# Design review: a nanobody against antitoxin HigA-2

HigA-2 is the antitoxin of a bacterial toxin–antitoxin pair.

Target sequence: MDNTLFDDLVSSIKEAGAIKRKEIQASHVTEMVLPNIKEVREKTGLSQNEFAARLHISPRTLQNWEQGRRYPTGPAATLIRILDAHPTLI

The site has two main parts, a loop running from Glu31 to Leu34 and a stretch from Arg69 to Gly74 that includes a short strand centred on Tyr71.

Starting nanobody: QVQLQESGGGLVQAGGSLRLSCTTSGRIPSNYVISWFRQAPGEEREFVGAINLADRLLYYADSVKGRFTISRDNAKNTFYLQMNSLKTEDTAVYYCAAVRARGGTVDATEVNYWGQGTQVTVSS

In silico complex, binder last:
């Protein structure tokens, strides 16, 4: 785990006062902002059509995400997070 | 049935901060997303952000990203919207909403439960 990521999680917990209460185990330390999907795609160097094909989603689905009309959830959101950190995996 | 009640709205100068609260009637099932929407006079309700309880991810509209933060306090059944660097364009009635998590929605017509709304007014 990246030390910066760990430090950010600890700071978030301390800011909310949650460490003192021992109730943060499932929610605060693990909540992450979904990255900007267009920026993630641009880091890979792929067009919308290429990126959508590699992810096995329709280009319309990707367009909806990039335009903010929808956002990915579940496994799709997880994959976006992985590609944000490791854009060369695609 | 999910009941939601917003509080914390008010008048604030541009550049200021305000924290809204959304208290729920009990623990929200994990198949729901807690979302914030806002409605300026004469406009439709627009998505502000969401916390998906199942995947523990936060989502923000581009217009508020970097300035607004969603958090929660499970002990109090309360969700927060921390609003920083407020602009006059942020003036609106803010609504807390519960949405069944079906592929992520920014569309107010897909909301299952609404709170009553709380007015935020940002003066210059």
């Amino acid at each position: 785990m990246d030390n910066t990521l760990f430090d950010d999680l600890v700071s978030s917990i301390k800011e909310a006062g949650a460490i003192k209460r021992k109730e943060i185990q499932a929610s605060h330390v693990t909540e992450m902002v979904l990255p900007n999907i267009k920026e993630v795609r641009e880091k890979t160097g792929l067009s919308q059509n290429e990126f959508a094909a590699r992810l096995h989603i329709s280009p319309r689905t990707l367009q909806n995400w990039e335009q903010g009309r929808r956002y990915p959830t579940g496994p799709a959101a997880t994959l976006i997070r992985i590609l944000d950190a490791h854009p060369t995996l695609i | 049935q999910v009941q939601l009640q917003e509080s914390g709205g008010g008048l604030v100068q541009a550049g200021g901060s305000l924290r809204l609260s959304c208290t729920t009637s009990g623990r929200i099932p994990s198949n729901y997303v807690i979302s914030w929407f806002r409605q300026a006079p004469g406009e439709e309700r627009e998505f502000v952000g969401a916390i998906n309880l199942a995947d523990r991810l936060l989502y923000y509209a581009d217009s508020v990203k970097g300035r607004f933060t969603i958090s929660r306090d499970n002990a109090k059944n309360t969700f927060y919207l921390q609003m920083n660097s407020l602009k006059t364009e942020d003036t609106a009635v803010y609504y807390c909403a519960a949405v069944r998590a079906r592929g992520g929605t920014v569309d107010a017509t897909e909301v299952n439960y609404w709170g009553q709304g709380t007015q935020v007014t940002v003066s210059s």

Residues are numbered sequentially along each chain, without an antibody numbering scheme. Every structure and binding outcome here is computed, and none has been measured.

At the start, the nanobody's CDR2 lies along the target loop, with Arg56 and Leu58 making backbone hydrogen bonds. Binder Phe47, Tyr59 and Val106 gather around target Tyr71, while binder Arg72 and Glu110 form salt bridges with target Glu31 and Arg70, respectively. Each design is compared with the parent sequence, meaning the best one up to that point.

## 1. Isoleucine 51 to histidine

Swapping isoleucine 51 to histidine in CDR2 leaves computed binding about level. Histidine keeps the contact with target Glu31 and adds a hydrogen bond to it, and binder Ala50 now meets target Tyr71. However, binder Arg72 loses its salt bridge and binder Tyr59 its hydrogen bond. The gains and losses may cancel, and the parent sequence stands.

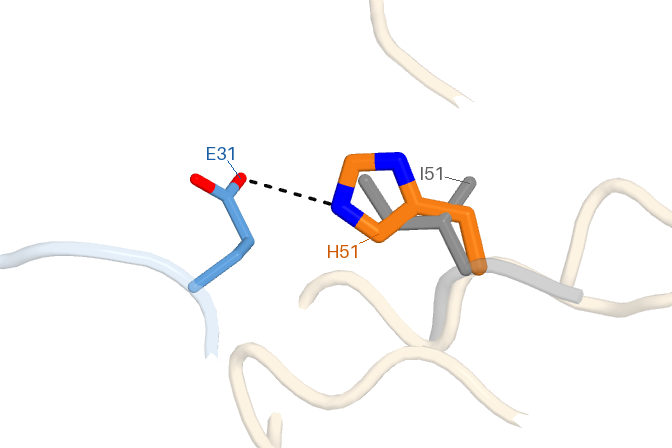
Isoleucine 51 to histidine beside target Glu31, with the old side chain in gray, the new one in orange and the target in blue. These views use one predicted model apiece and draw its polar contacts as dashes; only those that persist from model to model count as bonds in the text.

## 2. Tyrosine 59 to tryptophan

With tyrosine 59 to tryptophan in CDR2, the modelled interface deteriorates. Tyrosine rests against target Leu34 and Tyr71 and hydrogen-bonds to the backbone of Pro72. The variant cannot be placed reliably, so crowding by the larger ring is only a possible explanation.

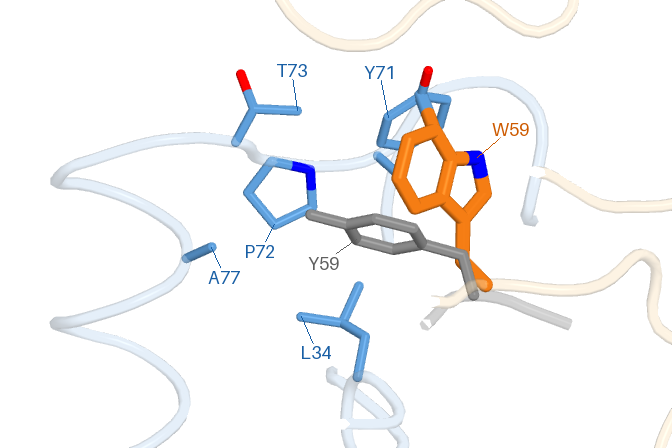
Tyrosine 59 to tryptophan, with target Leu34, Tyr71 and Pro72.

## 3. Valine 106 to glutamate

Changing valine 106 to glutamate in CDR3 sends computed binding sharply down. Valine lies against target Arg69 and Tyr71, and the variant yields no dependable structure. Despite the nearby arginine, a charged group probably substitutes poorly for a compact hydrophobic contact.

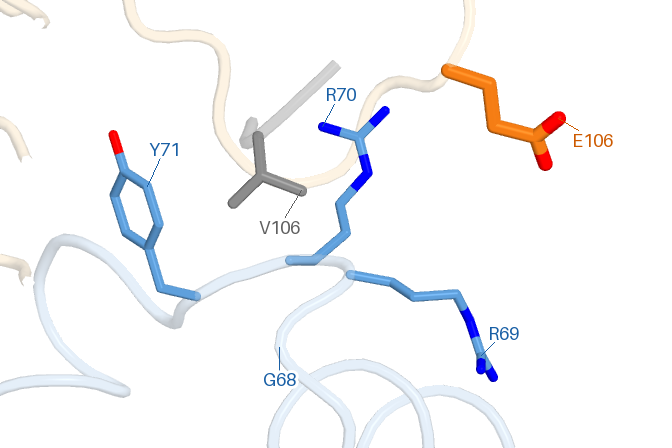
Valine 106 to glutamate, laid onto the parent's pose beside target Arg69, Arg70 and Tyr71.

## 4. Tyrosine 59 to alanine

Tyrosine 59 to alanine makes the modelled interface deteriorate badly. The new binding mode is uncertain, but a methyl group is unlikely to replace the ring's packing against target Leu34 and Tyr71, and it cannot hydrogen-bond to Pro72.

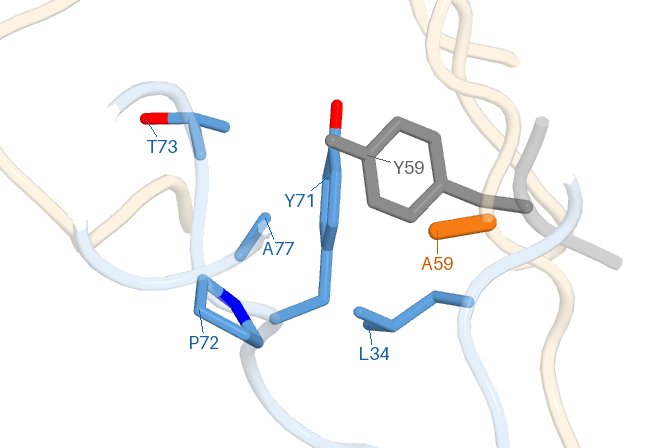
Tyrosine 59 to alanine, with target Leu34, Tyr71 and Pro72.

## 5. Threonine 105 to aspartate

After the CDR3 swap of threonine 105 to aspartate, computed binding goes down. Threonine only grazes target Arg70 and Tyr71. An acid might be expected to pair with that arginine, but no trustworthy pose emerges, and the contacts leave the decline unexplained.

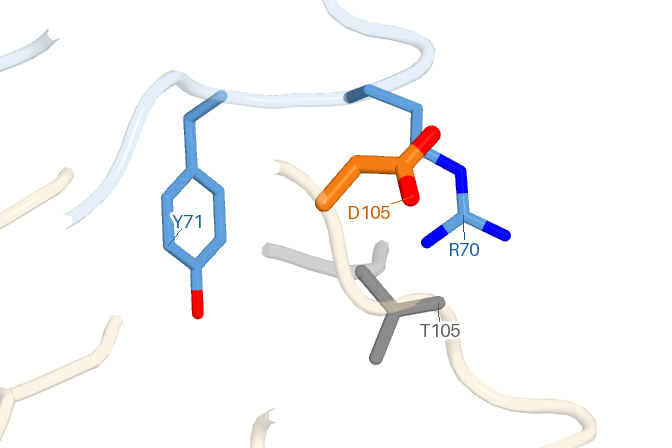
Threonine 105 to aspartate, laid onto the parent's pose near target Arg70 and Tyr71.

## 6. Aspartate 55 to phenylalanine

On changing aspartate 55 to phenylalanine in CDR2, the modelled interface deteriorates. Aspartate hydrogen-bonds to the backbone of target Gly74, which a phenyl ring cannot do. That loss or the added bulk may be responsible, though the variant's placement is unresolved.

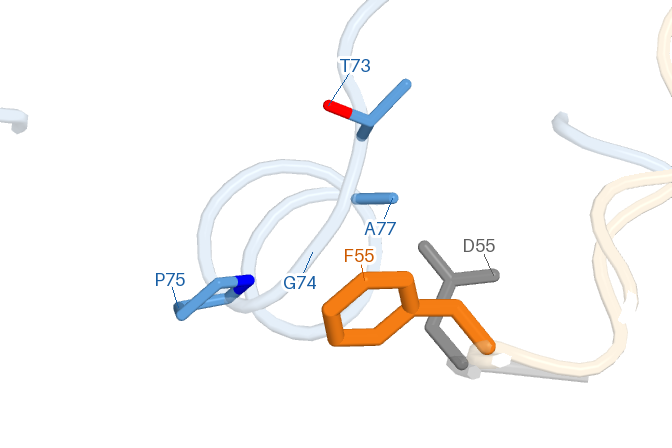
Aspartate 55 to phenylalanine, near target Thr73, Gly74 and Pro75.

## 7. Glycine 103 to tyrosine

Glycine 103 to tyrosine in CDR3 lowers computed binding. The glycine makes only faint contact with target Arg70, Tyr71 and Thr73, and the variant has no reliable docking position. The loop may need glycine's small size or backbone freedom here.

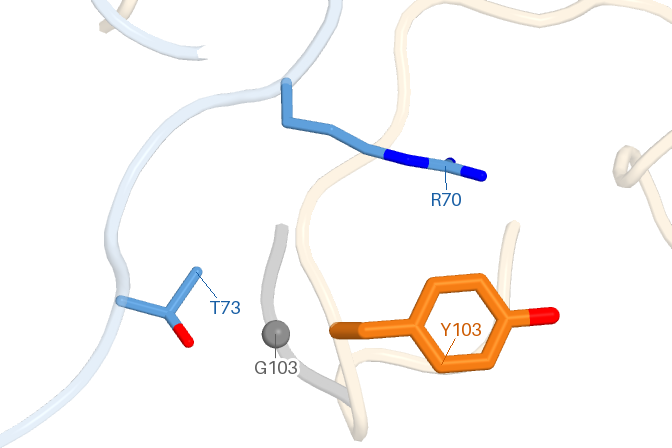
Glycine 103 to tyrosine, with target Arg70 and Thr73.

## 8. Arginine 56 to glycine and tyrosine 59 to valine

This design combines arginine 56 to glycine with tyrosine 59 to valine in CDR2, and the modelled interface improves. Where arginine contacts target Glu31 and shares a backbone hydrogen bond with Met32, glycine merely brushes Met32. Valine keeps the packing against target Leu34 and Tyr71 but gives up the bond to Pro72. Binder Ile51 and Arg72 also lose their contacts with target Glu31, and binder Leu57 leaves target Arg81.

These losses do not explain the gain. CDR2 may settle more comfortably, but neither swap is tested alone, so neither can take the credit. Both enter the parent sequence.

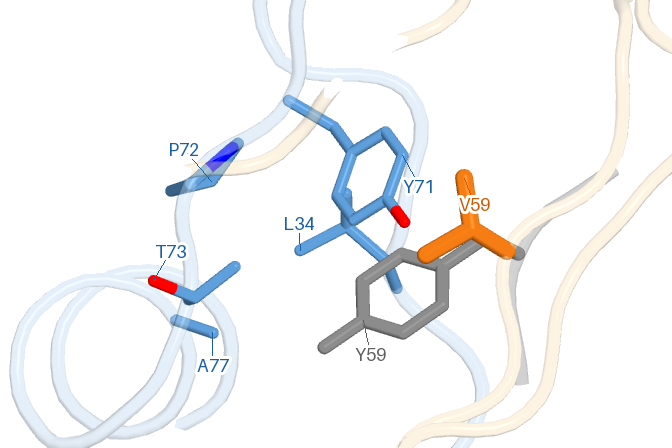
Tyrosine 59 to valine, with target Leu34, Tyr71 and Pro72.

## 9. Valine 106 to isoleucine

With valine 106 to isoleucine, computed binding goes down. Both side chains touch target Arg69 and Tyr71, so the contacts offer no clear cause. The space may be too snug for even one extra carbon, and valine stays.

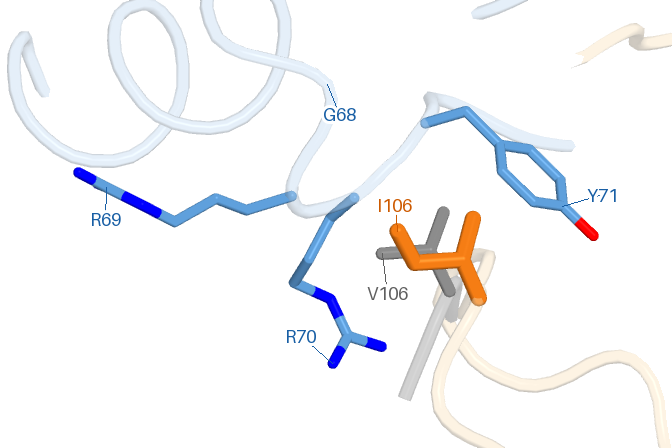
Valine 106 to isoleucine, beside target Arg69 and Tyr71.

## 10. Threonine 105 to glutamate

Swapping threonine 105 to glutamate improves the modelled interface. In place of threonine's marginal contacts, glutamate forms a salt bridge with target Arg70 and a hydrogen bond to Trp65. Its extra methylene may provide reach that aspartate lacks, although design 5 has a different parent sequence, so the comparison is imperfect. Glu105 is carried forward.

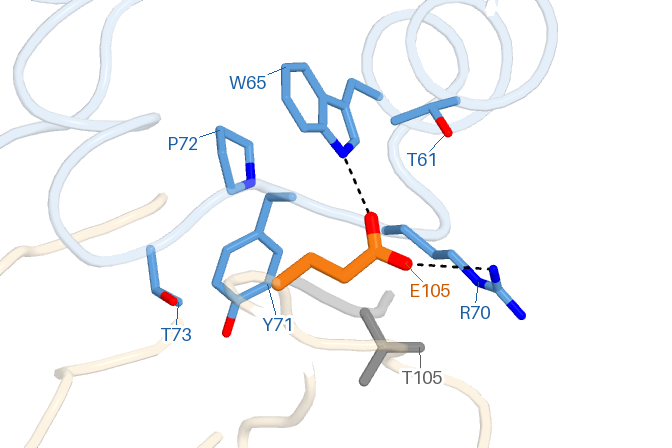
Threonine 105 to glutamate near target Trp65 and Arg70, with the old binder laid onto the new pose.

## 11. Leucine 58 to threonine

Leucine 58 to threonine in CDR2 brings computed binding down steeply. Leucine's backbone bonds to target Met32 and Leu34 while its side chain covers target Val33. The variant cannot be positioned with confidence, but a shorter, more polar side chain plausibly removes packing that supports the backbone pairing.

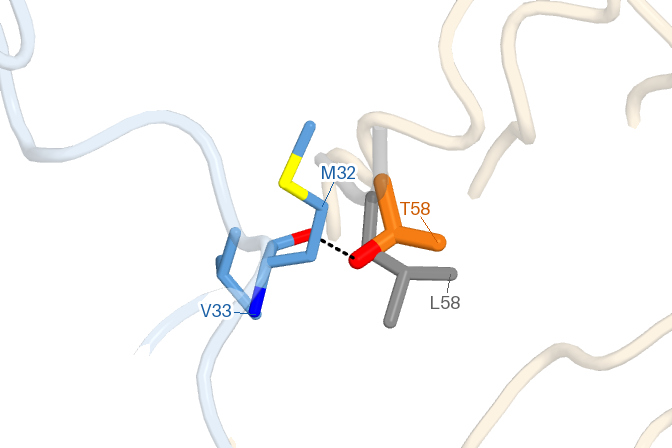
Leucine 58 to threonine, with target Met32 and Val33.

## 12. Valine 59 to proline

When the swap is valine 59 to proline, the modelled interface deteriorates severely. Valine contacts target Leu34 and Tyr71, while proline gives no credible pose. Its ring restricts the backbone and may distort the hydrogen-bonded segment at neighbouring binder Leu58.

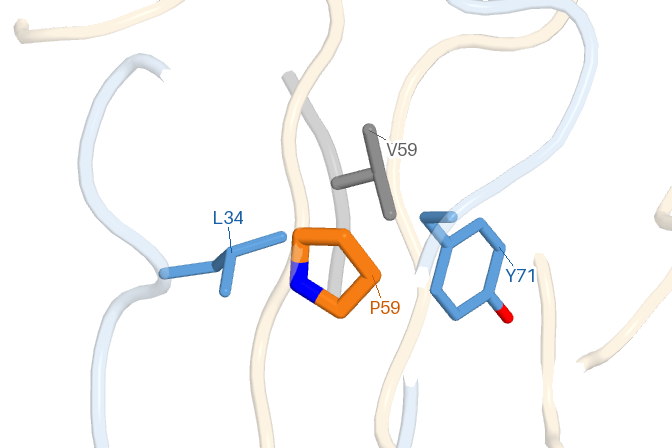
Valine 59 to proline, with target Leu34 and Tyr71.

## 13. Alanine 108 to phenylalanine

With alanine 108 to phenylalanine in CDR3, computed binding goes up. The backbone hydrogen bond to target Arg69 persists, and the new ring reaches target Tyr71. The backbone of binder Glu105 also gains a bond to target Thr73. Fuller burial of the tyrosine is a likely benefit, and Phe108 joins the parent sequence.

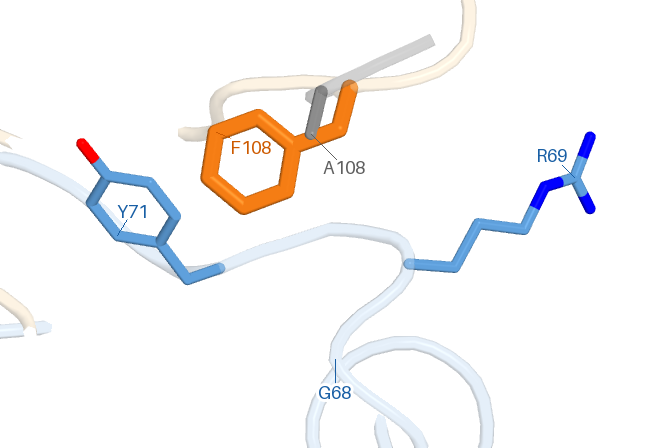
Alanine 108 to phenylalanine, near target Gly68, Arg69 and Tyr71.

## 14. Valine 106 to tryptophan

Valine 106 to tryptophan causes the modelled interface to deteriorate greatly. Tryptophan retains the backbone bond and packing with target Tyr71 and extends to Thr73, but binder Phe108 loses its backbone bond to target Arg69. The bulky ring may push CDR3 out of alignment, at a cost the new contact cannot repay.

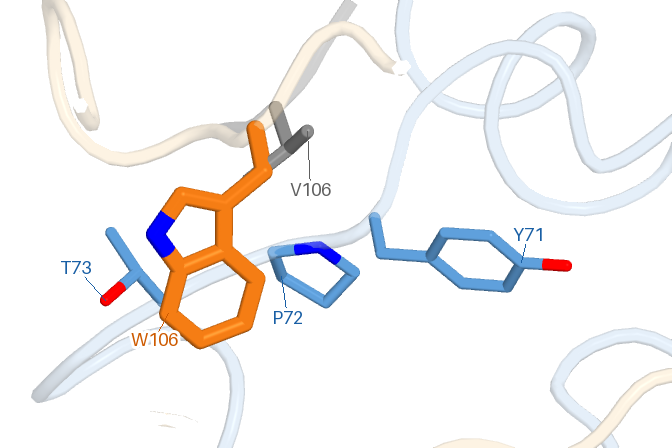
Valine 106 to tryptophan, with target Tyr71, Pro72 and Thr73.

## 15. Alanine 50 to valine

After alanine 50 to valine in CDR2, computed binding goes far down. Alanine just skims target Tyr71, whereas valine makes no consistent target contact, and binder Glu105 loses its bond to target Thr73. The effect may be indirect, with the branched side chain disturbing the nanobody's own packing.

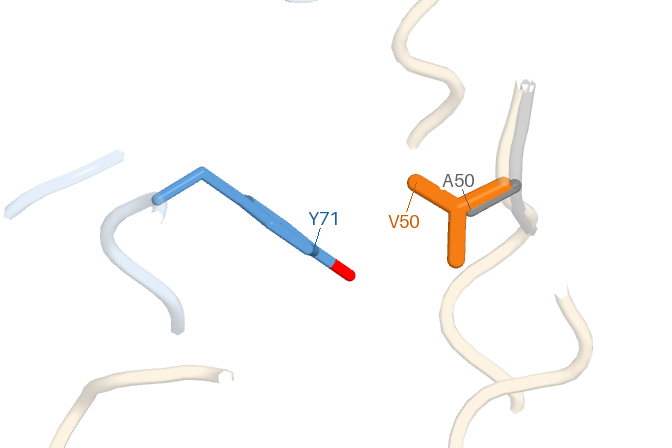
Alanine 50 to valine, near target Tyr71.

## 16. Alanine 101 to tyrosine

This design changes alanine 101 to tyrosine in CDR3, and the modelled interface deteriorates. A glancing contact with target Thr73 becomes firm packing, but the bond from binder Glu105 to that same threonine disappears. The ring may interfere with how the rest of CDR3 sits.

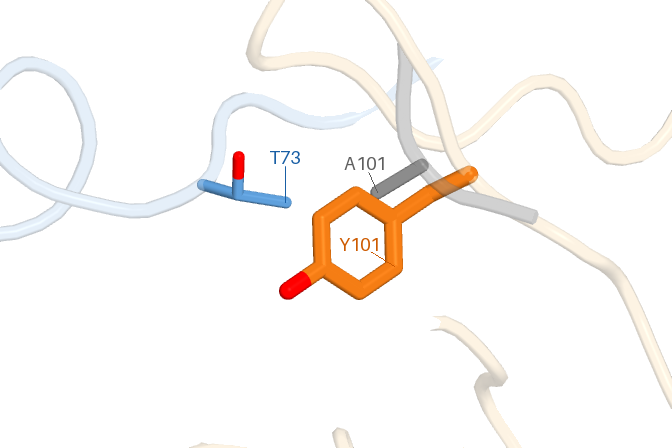
Alanine 101 to tyrosine, beside target Thr73.

## 17. Alanine 50 to lysine and leucine 57 to phenylalanine

Together, alanine 50 to lysine and leucine 57 to phenylalanine in CDR2 drive computed binding sharply down. In the parent sequence, Ala50 sits at the edge of target Tyr71, and Leu57 lies across target Met32, Val33 and Leu34. The variant's pose is uncertain. Limited room at position 50 would agree with design 15, but either swap could be responsible.

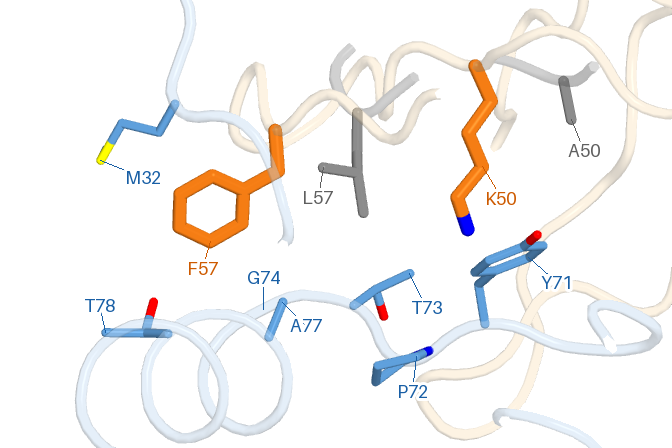
Alanine 50 to lysine and leucine 57 to phenylalanine, with target residues including Met32, Tyr71 and Ala77.

## 18. Valine 33 to leucine

Changing the binder's valine 33 to leucine in CDR1 leaves computed binding essentially unchanged. Valine scarcely reaches target Tyr71, and leucine has no lasting target contact, although binder Val106 gains one with target Thr73. The position appears peripheral, and the swap is not kept.

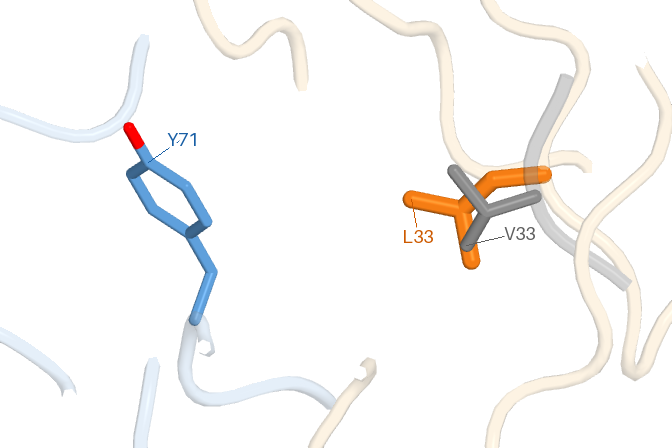
Binder valine 33 to leucine, near target Tyr71.

## 19. Phenylalanine 108 to isoleucine

Phenylalanine 108 to isoleucine improves the modelled interface. Isoleucine preserves the backbone bond to target Arg69 and the contact with Tyr71, and adds packing against Arg69. Binder Asp107 also gains packing and a salt bridge with that arginine, while binder Glu105 loses its bond to target Thr73. The smaller hydrophobic side chain may let CDR3 close around Arg69, and it is retained.

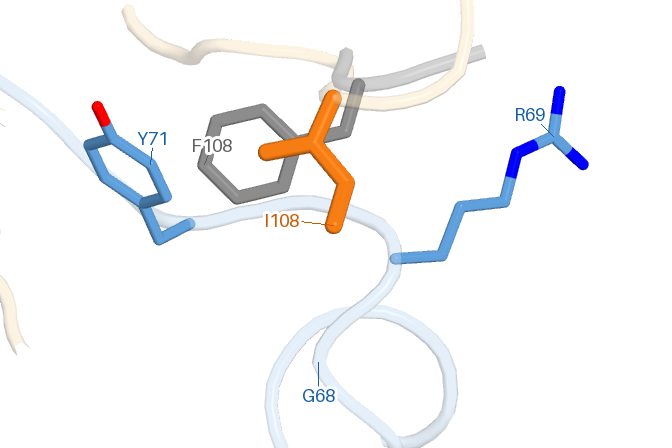
Phenylalanine 108 to isoleucine, near target Gly68, Arg69 and Tyr71.

## The best design

Design 19 is the best overall, with a confidently predicted interface and computed binding far above that of the start. Its net swaps are arginine 56 to glycine, tyrosine 59 to valine, threonine 105 to glutamate and alanine 108 to isoleucine.

Final sequence: QVQLQESGGGLVQAGGSLRLSCTTSGRIPSNYVISWFRQAPGEEREFVGAINLADGLLVYADSVKGRFTISRDNAKNTFYLQMNSLKTEDTAVYYCAAVRARGGEVDITEVNYWGQGTQVTVSS

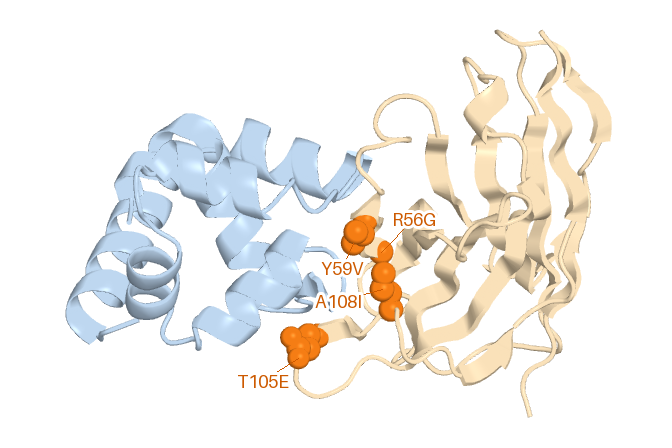
The final complex, with the target in pale blue, the binder in pale orange and side chains that differ from the start as orange spheres.

## What HigA-2 wants from a binder

The predictions favor backbone pairing with both parts of the site, backed by hydrophobic side chains. In CDR2, Leu58 bonds to target Met32 and Leu34, with binder Leu57 and Tyr60 packing alongside. In CDR3, Gly104, Val106 and Ile108 bond to target Thr73, Tyr71 and Arg69, respectively.

Around target Tyr71, the favored arrangement is binder Phe47 with modest, branched side chains: valine at 59 (tested only alongside Gly56), valine at 106 and isoleucine at 108. Acidic residues suit the target's arginines when well placed, with binder Glu105 reaching target Arg70 and Trp65, and binder Asp107 pairing with Arg69 and Arg70.

The models disfavor added bulk or charge at binder position 106, threonine at 58, and alanine, proline or tryptophan at 59. They also argue for keeping Ala50 small and for avoiding the aromatic swaps tried at 55, 101 and 103. An extra contact alone is a poor guide, and the predictions favor side chains that fit while leaving the backbone pairing at Leu58, Val106 and Ile108 intact.